The target is a bacterial peptidase C39-like domain-containing protein.

Target sequence: MLKKVINVPYIDQTKDWPTGCESVSAVMLLKYLGIDITVEEFVERHLERKPLFEKDGRLYGADPRKVFVGSPADENSMGCYAPVIRKALKGALCRAAECGTGLQGTVQDVWEPVDLTGVPVEVLLREYINNDMPVIFWASIDLKETYAGPEWIVADTGETFEWRSNEHCMLLVGYDEENYYFNDPWHNHGLIGYGRKLVEKRHAEQYEMAVSVRKERKEND

Starting nanobody binder, numbered sequentially along its chain: DVQLVESGGGLVQPGGSLRLSCAASGFTFDDYVISWFRQAPGKEREFIGAIRGFEDITFYAVSEKGRFTISRDNSKNTLYLQMNSLRPEDTAVYYCAARPIFPTKGSRPEPRYWGQGTLVTVSS

Predicted structure:
Amino acid sequence: MLKKVINVPYIDQTKDWPTGCESVSAVMLLKYLGIDITVEEFVERHLERKPLFEKDGRLYGADPRKVFVGSPADENSMGCYAPVIRKALKGALCRAAECGTGLQGTVQDVWEPVDLTGVPVEVLLREYINNDMPVIFWASIDLKETYAGPEWIVADTGETFEWRSNEHCMLLVGYDEENYYFNDPWHNHGLIGYGRKLVEKRHAEQYEMAVSVRKERKEND
Amino acid sequence: DVQLVESGGGLVQPGGSLRLSCAASGFTFDDYVISWFRQAPGKEREFIGAIRGFEDITFYAVSEKGRFTISRDNSKNTLYLQMNSLRPEDTAVYYCAARPIFPTKGSRPEPRYWGQGTLVTVSS
């Protein structure tokens, strides 16, 4: 039986980043790559955010596929989807490439973020985890079900968006025959294992959202 | 509207190769997962593999990896399925399908759009 667990520095979200699971998970990945960035720097410099607001008794906000809805430091905020984190990582990785080094490689390695939404977990294991690359991974808090949260009107489209509360984002760092292993930033969970089938179900319920990095490539395959 | 049109099906001998095309219109690949499926007579429709548009991430059903390759031509908005080492068991109607990466909320997405299919027959 093979067990694979990547050693990644852990960051807890509880005190300072109550709705910042995506940002904390992204910074754990960046620190693993040797990039010296804090969660505060990541949020302030690279994460685009727009608040919810009320107007004439109606709730308005942004599309979580485009920006973080609220602020990661505000417990009453929502979150963001994979494209937002991919974009924020691009900013952070471009800055680091000007000044630093990448994971394991020479100083010549250039990382590019990749949105892996819709890629099956088995492929994430084969192509990322087995190659010592963690994956930013959406599921739910404690693997419990999500439930209906706030609805708002997306200001630029006029469409109604319904948020699913209890959504969560962690850093996938490993697996064995029974579990997937995560650095879970929620409430000092640390490195924690969750059962494979339940993880796959909760991940699928979050559109199979995932983000990681790859070495910059010249061709698409 | 999204349209998908498969082509390239036909009769081929066992051991042969065939390349199927799926011409897409009415959308950009960046917003969709585009998949190949097949359906043999009397069988349920079977997933073969997919490409995730913007990043061109490909993935396959494990049983088909190694013989089948998915690629695309960005300039032609066309998806390909290269099939090598064909066997009589590969005889089926092959379908191209698309789903938005972020469909409506909550549930695992199913393909929203399907092509008409193209028949591949592998026989001696």

All structures and binding effects described here, however plausible, are computed rather than measured.

## Variant 1: K105P

What happens when K105P puts a rigid proline in place of a flexible lysine in the binder's CDR3?

Result: The substitution is computed to be favorable, and this variant becomes the incumbent. K105 only grazes target E162 and Y207, and proline keeps just the light touch on Y207. Binder R52 also loses a hydrogen bond to the target's D115 backbone. These contacts do not explain the gain, though proline may stiffen the loop in a useful shape.

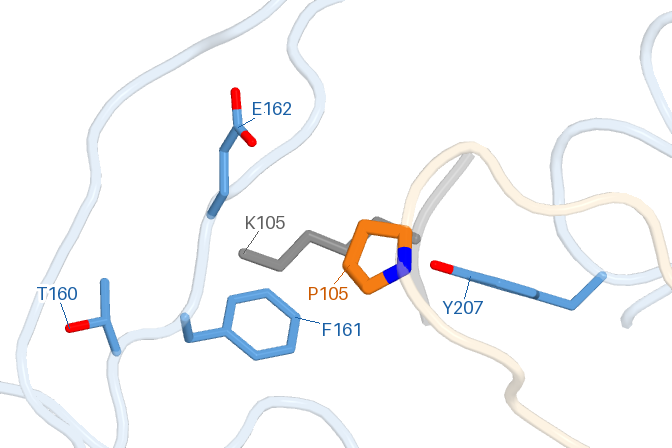
K105P is shown with the old side chain in gray, the new one in orange, and target T160, F161, E162 and Y207 in blue. Throughout, dashed lines are the polar contacts of just the one model drawn; only those that persist from model to model count as bonds in the text.

## Variant 2: I101L

Does moving a side-chain branch matter, as I101L does in CDR3?

Result: The variant outperforms the incumbent in silico, so I101L is carried forward with K105P. Isoleucine rests against target T117, whereas leucine only brushes T117 and Y207. Binder R99 gains a hydrogen bond to the target's Y207 backbone, while binder R52 stops packing against target D115 and T117. Leucine may help indirectly, through how the loop settles.

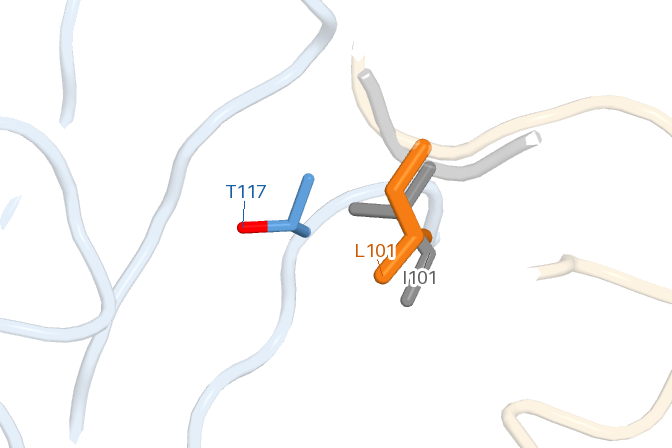
I101L is shown beside target T117.

## Variant 3: R99F

Can an aromatic ring stand in for a CDR3 arginine through R99F?

Result: The substitution is predicted to be severely damaging. In the incumbent, R99 forms a salt bridge with target E208 and a hydrogen bond to the backbone of target Y207. Phenylalanine's side chain can supply neither, which may be why the variant has no reliably modelled binding position.

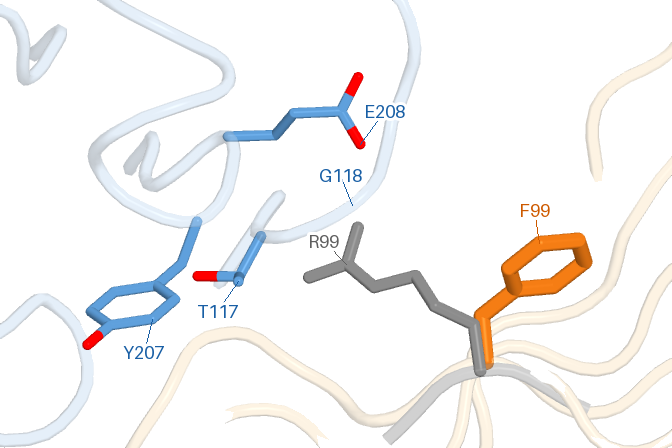
R99F is laid onto the incumbent's pose near target T117, G118, Y207 and E208.

## Variant 4: E55D

In CDR2, E55D keeps the negative charge but shortens the side chain. Is charge enough?

Result: This variant underperforms badly in silico. E55 lies against target R86, V114 and D115, forms a salt bridge with R86, and hydrogen-bonds to the D115 backbone. Its own backbone bonds to target R214. With aspartate, the binder cannot be placed with confidence, suggesting that a shorter acid fits this network poorly.

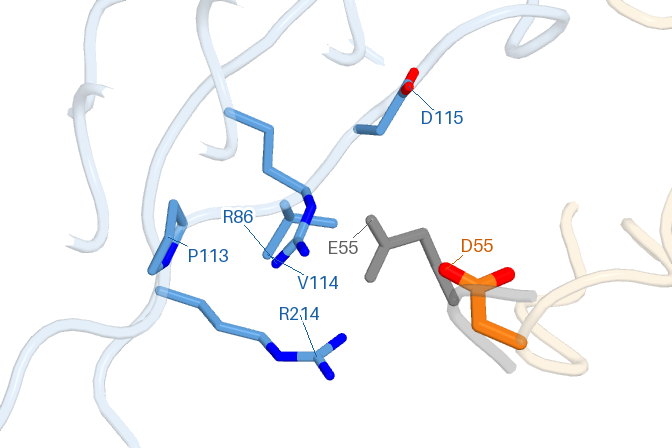
E55D appears with target R86, P113, V114, D115 and R214.

## Variant 5: R99S

How does a small polar residue fare in CDR3 with R99S?

Result: The change is computed to be unfavorable. Serine makes no lasting target contact, giving up arginine's bonds to target E208 and Y207. Binder V33 and L101 gain packing against target G118 and T117 respectively, apparently too little to compensate. Serine and phenylalanine both remove the charge, and the ring's bulk may account for its greater cost.

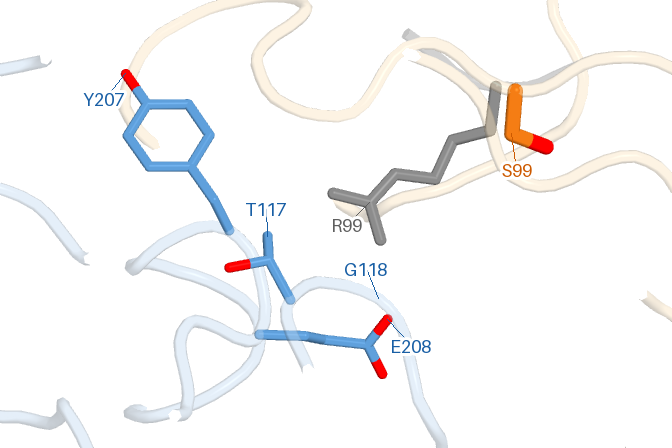
R99S is drawn with target T117, G118, Y207 and E208.

## Variant 6: I57N

What follows when I57N exchanges a CDR2 hydrocarbon side chain for an amide of similar size?

Result: I57N is predicted to be highly damaging. Isoleucine sits against target V114, a nonpolar strand residue, and the asparagine variant yields no dependable bound arrangement. A likely reason is that an amide is costly to shield from water when its neighbor offers no side-chain hydrogen bond in return.

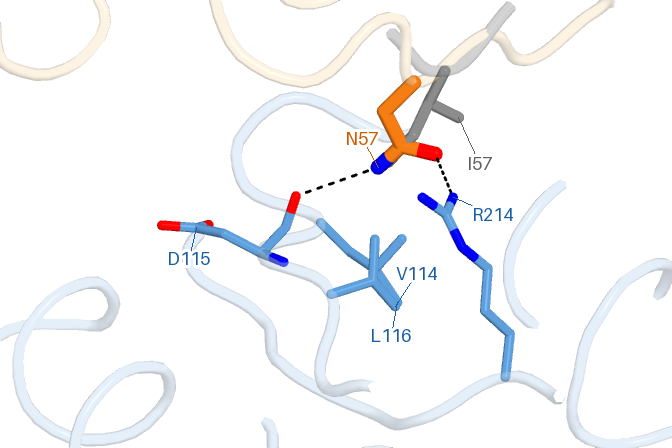
I57N is shown among target V114, D115, L116 and R214.

## Variant 7: V33S

Does CDR1 accept a smaller, more polar residue in V33S?

Result: The substitution is computed to be strongly unfavorable. V33 only skims target T117 and G118, yet with serine no convincing complex emerges. Such light contacts do not explain so large a loss. Valine may instead support the neighboring binding loops.

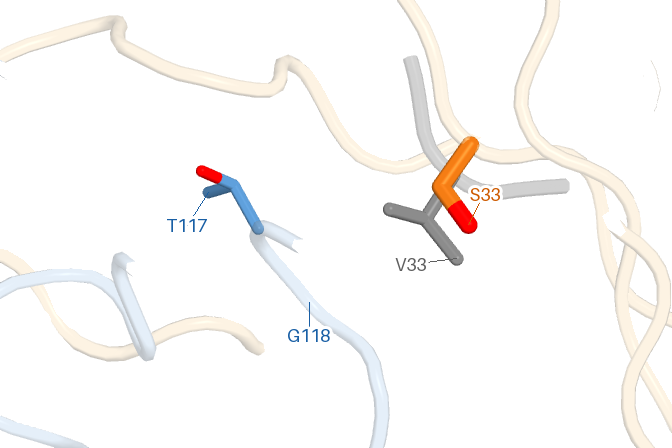
V33S appears beside target T117 and G118.

## Variant 8: E55G

What if E55G removes this CDR2 side chain altogether?

Result: The variant underperforms the incumbent in silico. Glycine keeps the backbone hydrogen bond to target R214 but loses glutamate's other contacts, including the salt bridge with target R86. Elsewhere, binder R52 gains packing and a hydrogen bond with target D115, while binder R99 loses its bond to target Y207. Adjustment by R52 may help explain why glycine costs less than aspartate.

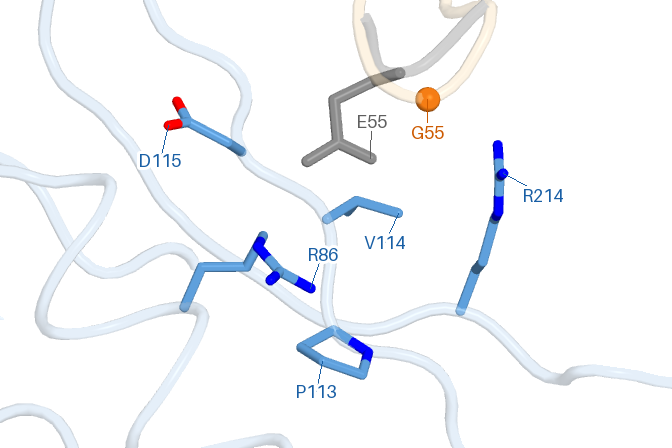
E55G is drawn with target R86, P113, V114, D115 and R214.

## Variant 9: L101T

Is a shorter side chain with a hydroxyl useful in CDR3, as in L101T?

Result: Threonine is computed to be unfavorable. It packs against target T117, which leucine only brushes in the incumbent, but binder E55 loses its packing with target V114 and its hydrogen bond to the target's D115 backbone. Closer contact here seems to come at the expense of the fit in CDR2.

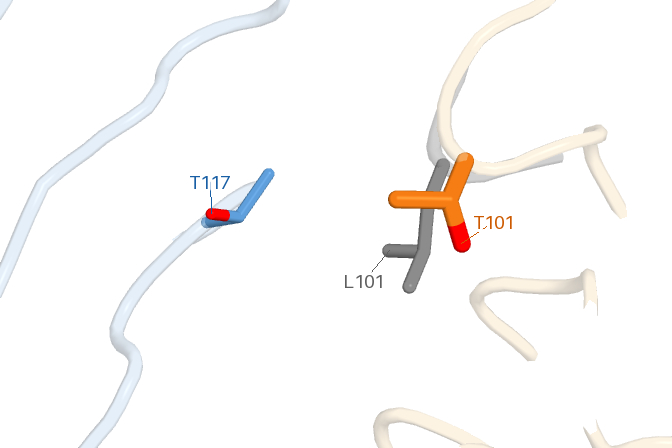
L101T is shown next to target T117.

## Variant 10: R52H

With R52H, can histidine do the work of a CDR2 arginine?

Result: The exchange is predicted to be damaging. R52 makes a salt bridge with target D115 and a hydrogen bond to the backbone of target T117. Histidine bonds to both residues' backbones and rests against T117, but the salt bridge disappears, as does the bond from binder E55 to target R214. A mostly neutral ring probably cannot replace the positive charge.

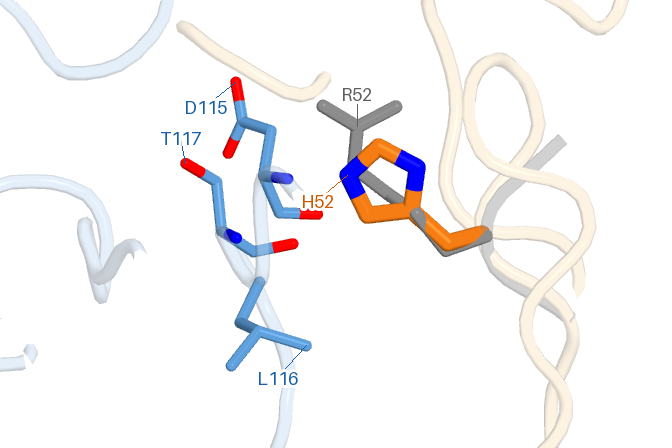
R52H appears with target D115, L116 and T117.

## Variant 11: S107Q

What comes of lengthening a polar CDR3 side chain through S107Q?

Result: S107Q is predicted to be advantageous and joins K105P and I101L in the incumbent. Serine lightly touches target A204, and glutamine also reaches the adjacent helix residue E205, though faintly. Binder E55 no longer sits close to the like charge of target D115. Reduced repulsion could contribute, but the direct contacts explain little.

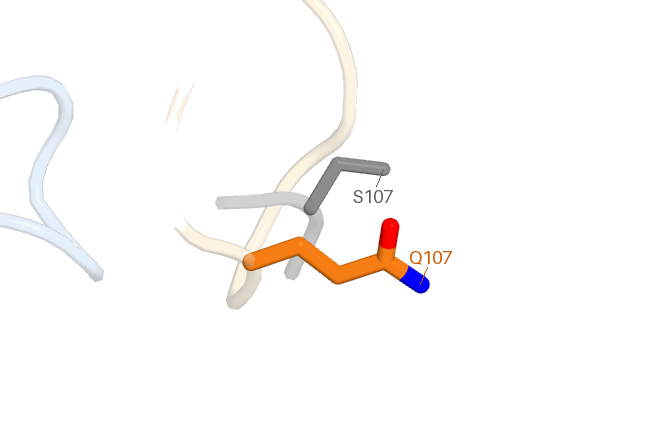
S107Q is shown with no target residue near enough to be drawn.

## Variant 12: F102E

How does the binder respond when F102E turns a CDR3 aromatic residue into an acid?

Result: In silico, the variant underperforms by a wide margin. F102 nestles among target R65, Y81, P83, Y207 and M209. Glutamate retains only R65, forming a salt bridge with it, and lands near the like charge of target D63. Binder E55 also loses a salt bridge with target R214. The new charge pair appears a poor trade for broad, largely hydrophobic packing.

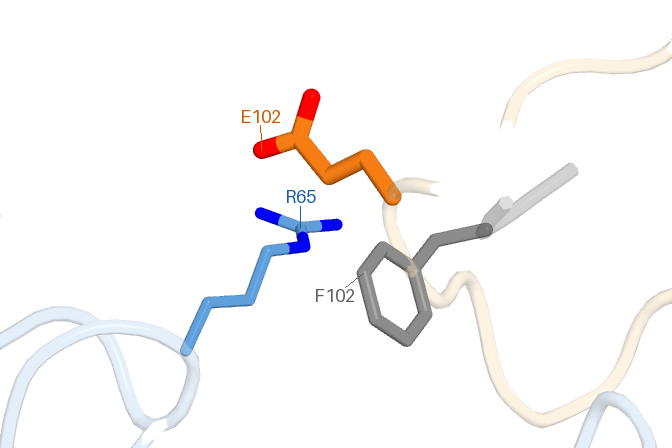
F102E is shown near target R65, with the old binder laid onto the new pose.

## Variant 13: P105W

Would the large ring system introduced by P105W suit CDR3?

Result: Tryptophan is computed to be unfavorable. In the current incumbent, P105 lies against target R164, and tryptophan does too. Binder F102 gains contact with target T117, but binder R99 loses its hydrogen bond to target Y207 and binder P109 its packing with target A204. This pattern suggests that the loop shifts without proline.

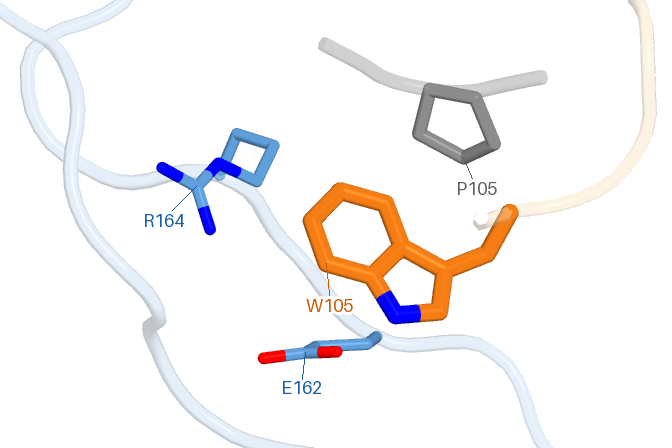
P105W is shown near target E162 and R164, with the old binder laid onto the new pose.

## Variant 14: P105L

What about an aliphatic side chain at the same position, with P105L?

Result: Leucine is predicted to be very damaging. It packs against target E162 as well as R164, and binder F102 gains contact with target T117, so the contacts do not account for the loss. Since lysine, tryptophan and leucine all trail proline, backbone restraint may matter more here than contact area.

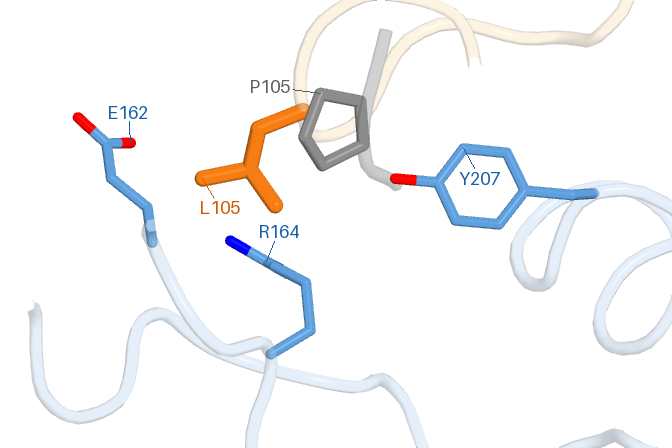
P105L is drawn with target E162, R164 and Y207.

## Variant 15: R52G

Can CDR2 trade an arginine for flexibility through R52G?

Result: The change is computed to be markedly unfavorable. Glycine holds no steady contact, losing the salt bridge with target D115 and the hydrogen bond to target T117. Binder F54 moves against D115, but binder E55 and R99 lose hydrogen bonds to target R214 and Y207 respectively. Histidine probably costs less because it still bonds to the target's backbone.

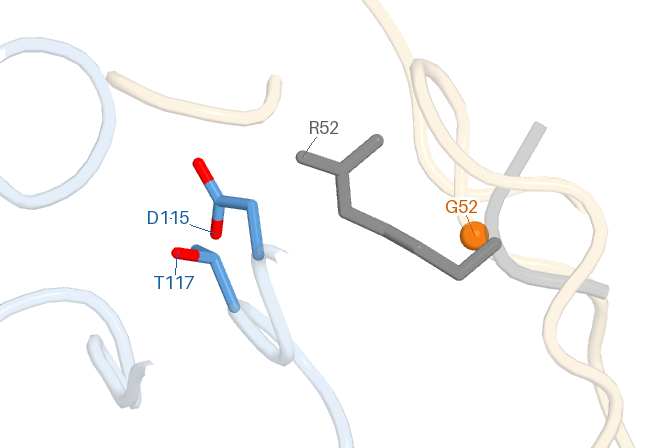
R52G appears beside target D115 and T117.

## Variant 16: L101I

What happens when L101I restores the starting CDR3 isoleucine, now alongside binder Q107?

Result: The variant greatly underperforms the incumbent in silico. Both side chains pack against target T117 in this setting, and the backbone of binder Y60 even gains a hydrogen bond to target R126. The contacts leave the loss unexplained. Isoleucine and threonine both branch next to the backbone, a shape this loop may accommodate poorly.

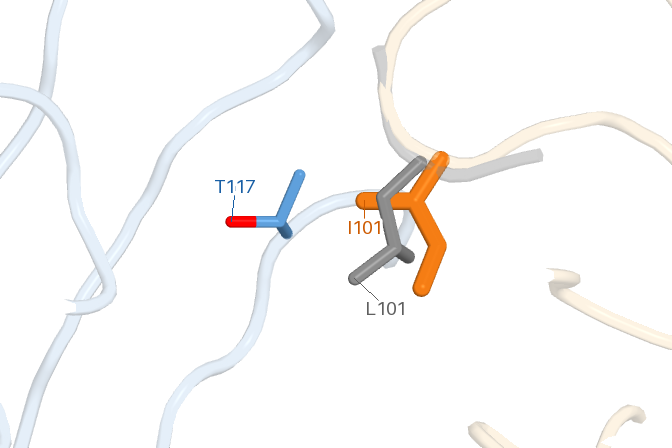
L101I is shown with target T117.

## The overall best design

The best variant carries I101L, K105P and S107Q, and it far outperforms the starting nanobody in silico. Its interface is predicted with moderate confidence.

Final sequence: DVQLVESGGGLVQPGGSLRLSCAASGFTFDDYVISWFRQAPGKEREFIGAIRGFEDITFYAVSEKGRFTISRDNSKNTLYLQMNSLRPEDTAVYYCAARPLFPTPGQRPEPRYWGQGTLVTVSS

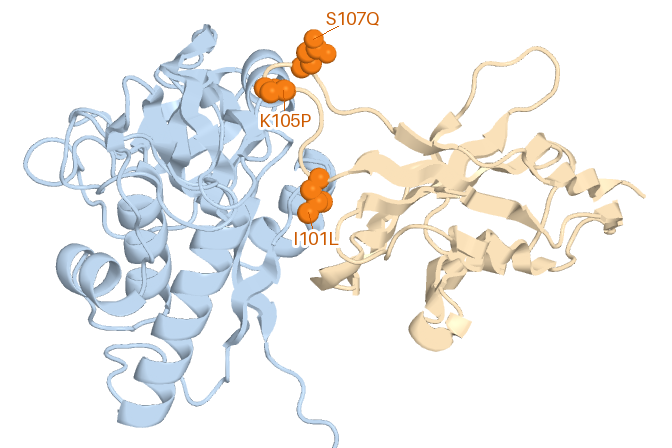
The whole final complex is shown with the target in pale blue, the binder in pale orange, and side chains that differ from the start as orange spheres.

## What the target wants

The predictions favor well-placed charges: binder R52 opposite target D115, binder R99 opposite target E208, and a full-length glutamate at binder position 55 reaching target R86 and R214. They also favor nonpolar packing, with binder F102 in the patch around target Y81, P83, Y207 and M209, and binder I57 against target V114. Binder F59 covers target V119, P120 and V123, although no variant tests it.

Among the binder's supporting positions, the predictions prefer valine at 33, leucine at 101, proline at 105 and glutamine at 107, perhaps partly for their effect on loop shape. They argue against shortening or neutralizing the charged side chains at 52, 55 and 99, placing polar residues at 33, 57 or 102, branching next to the backbone at 101, and trading proline for bulk at 105.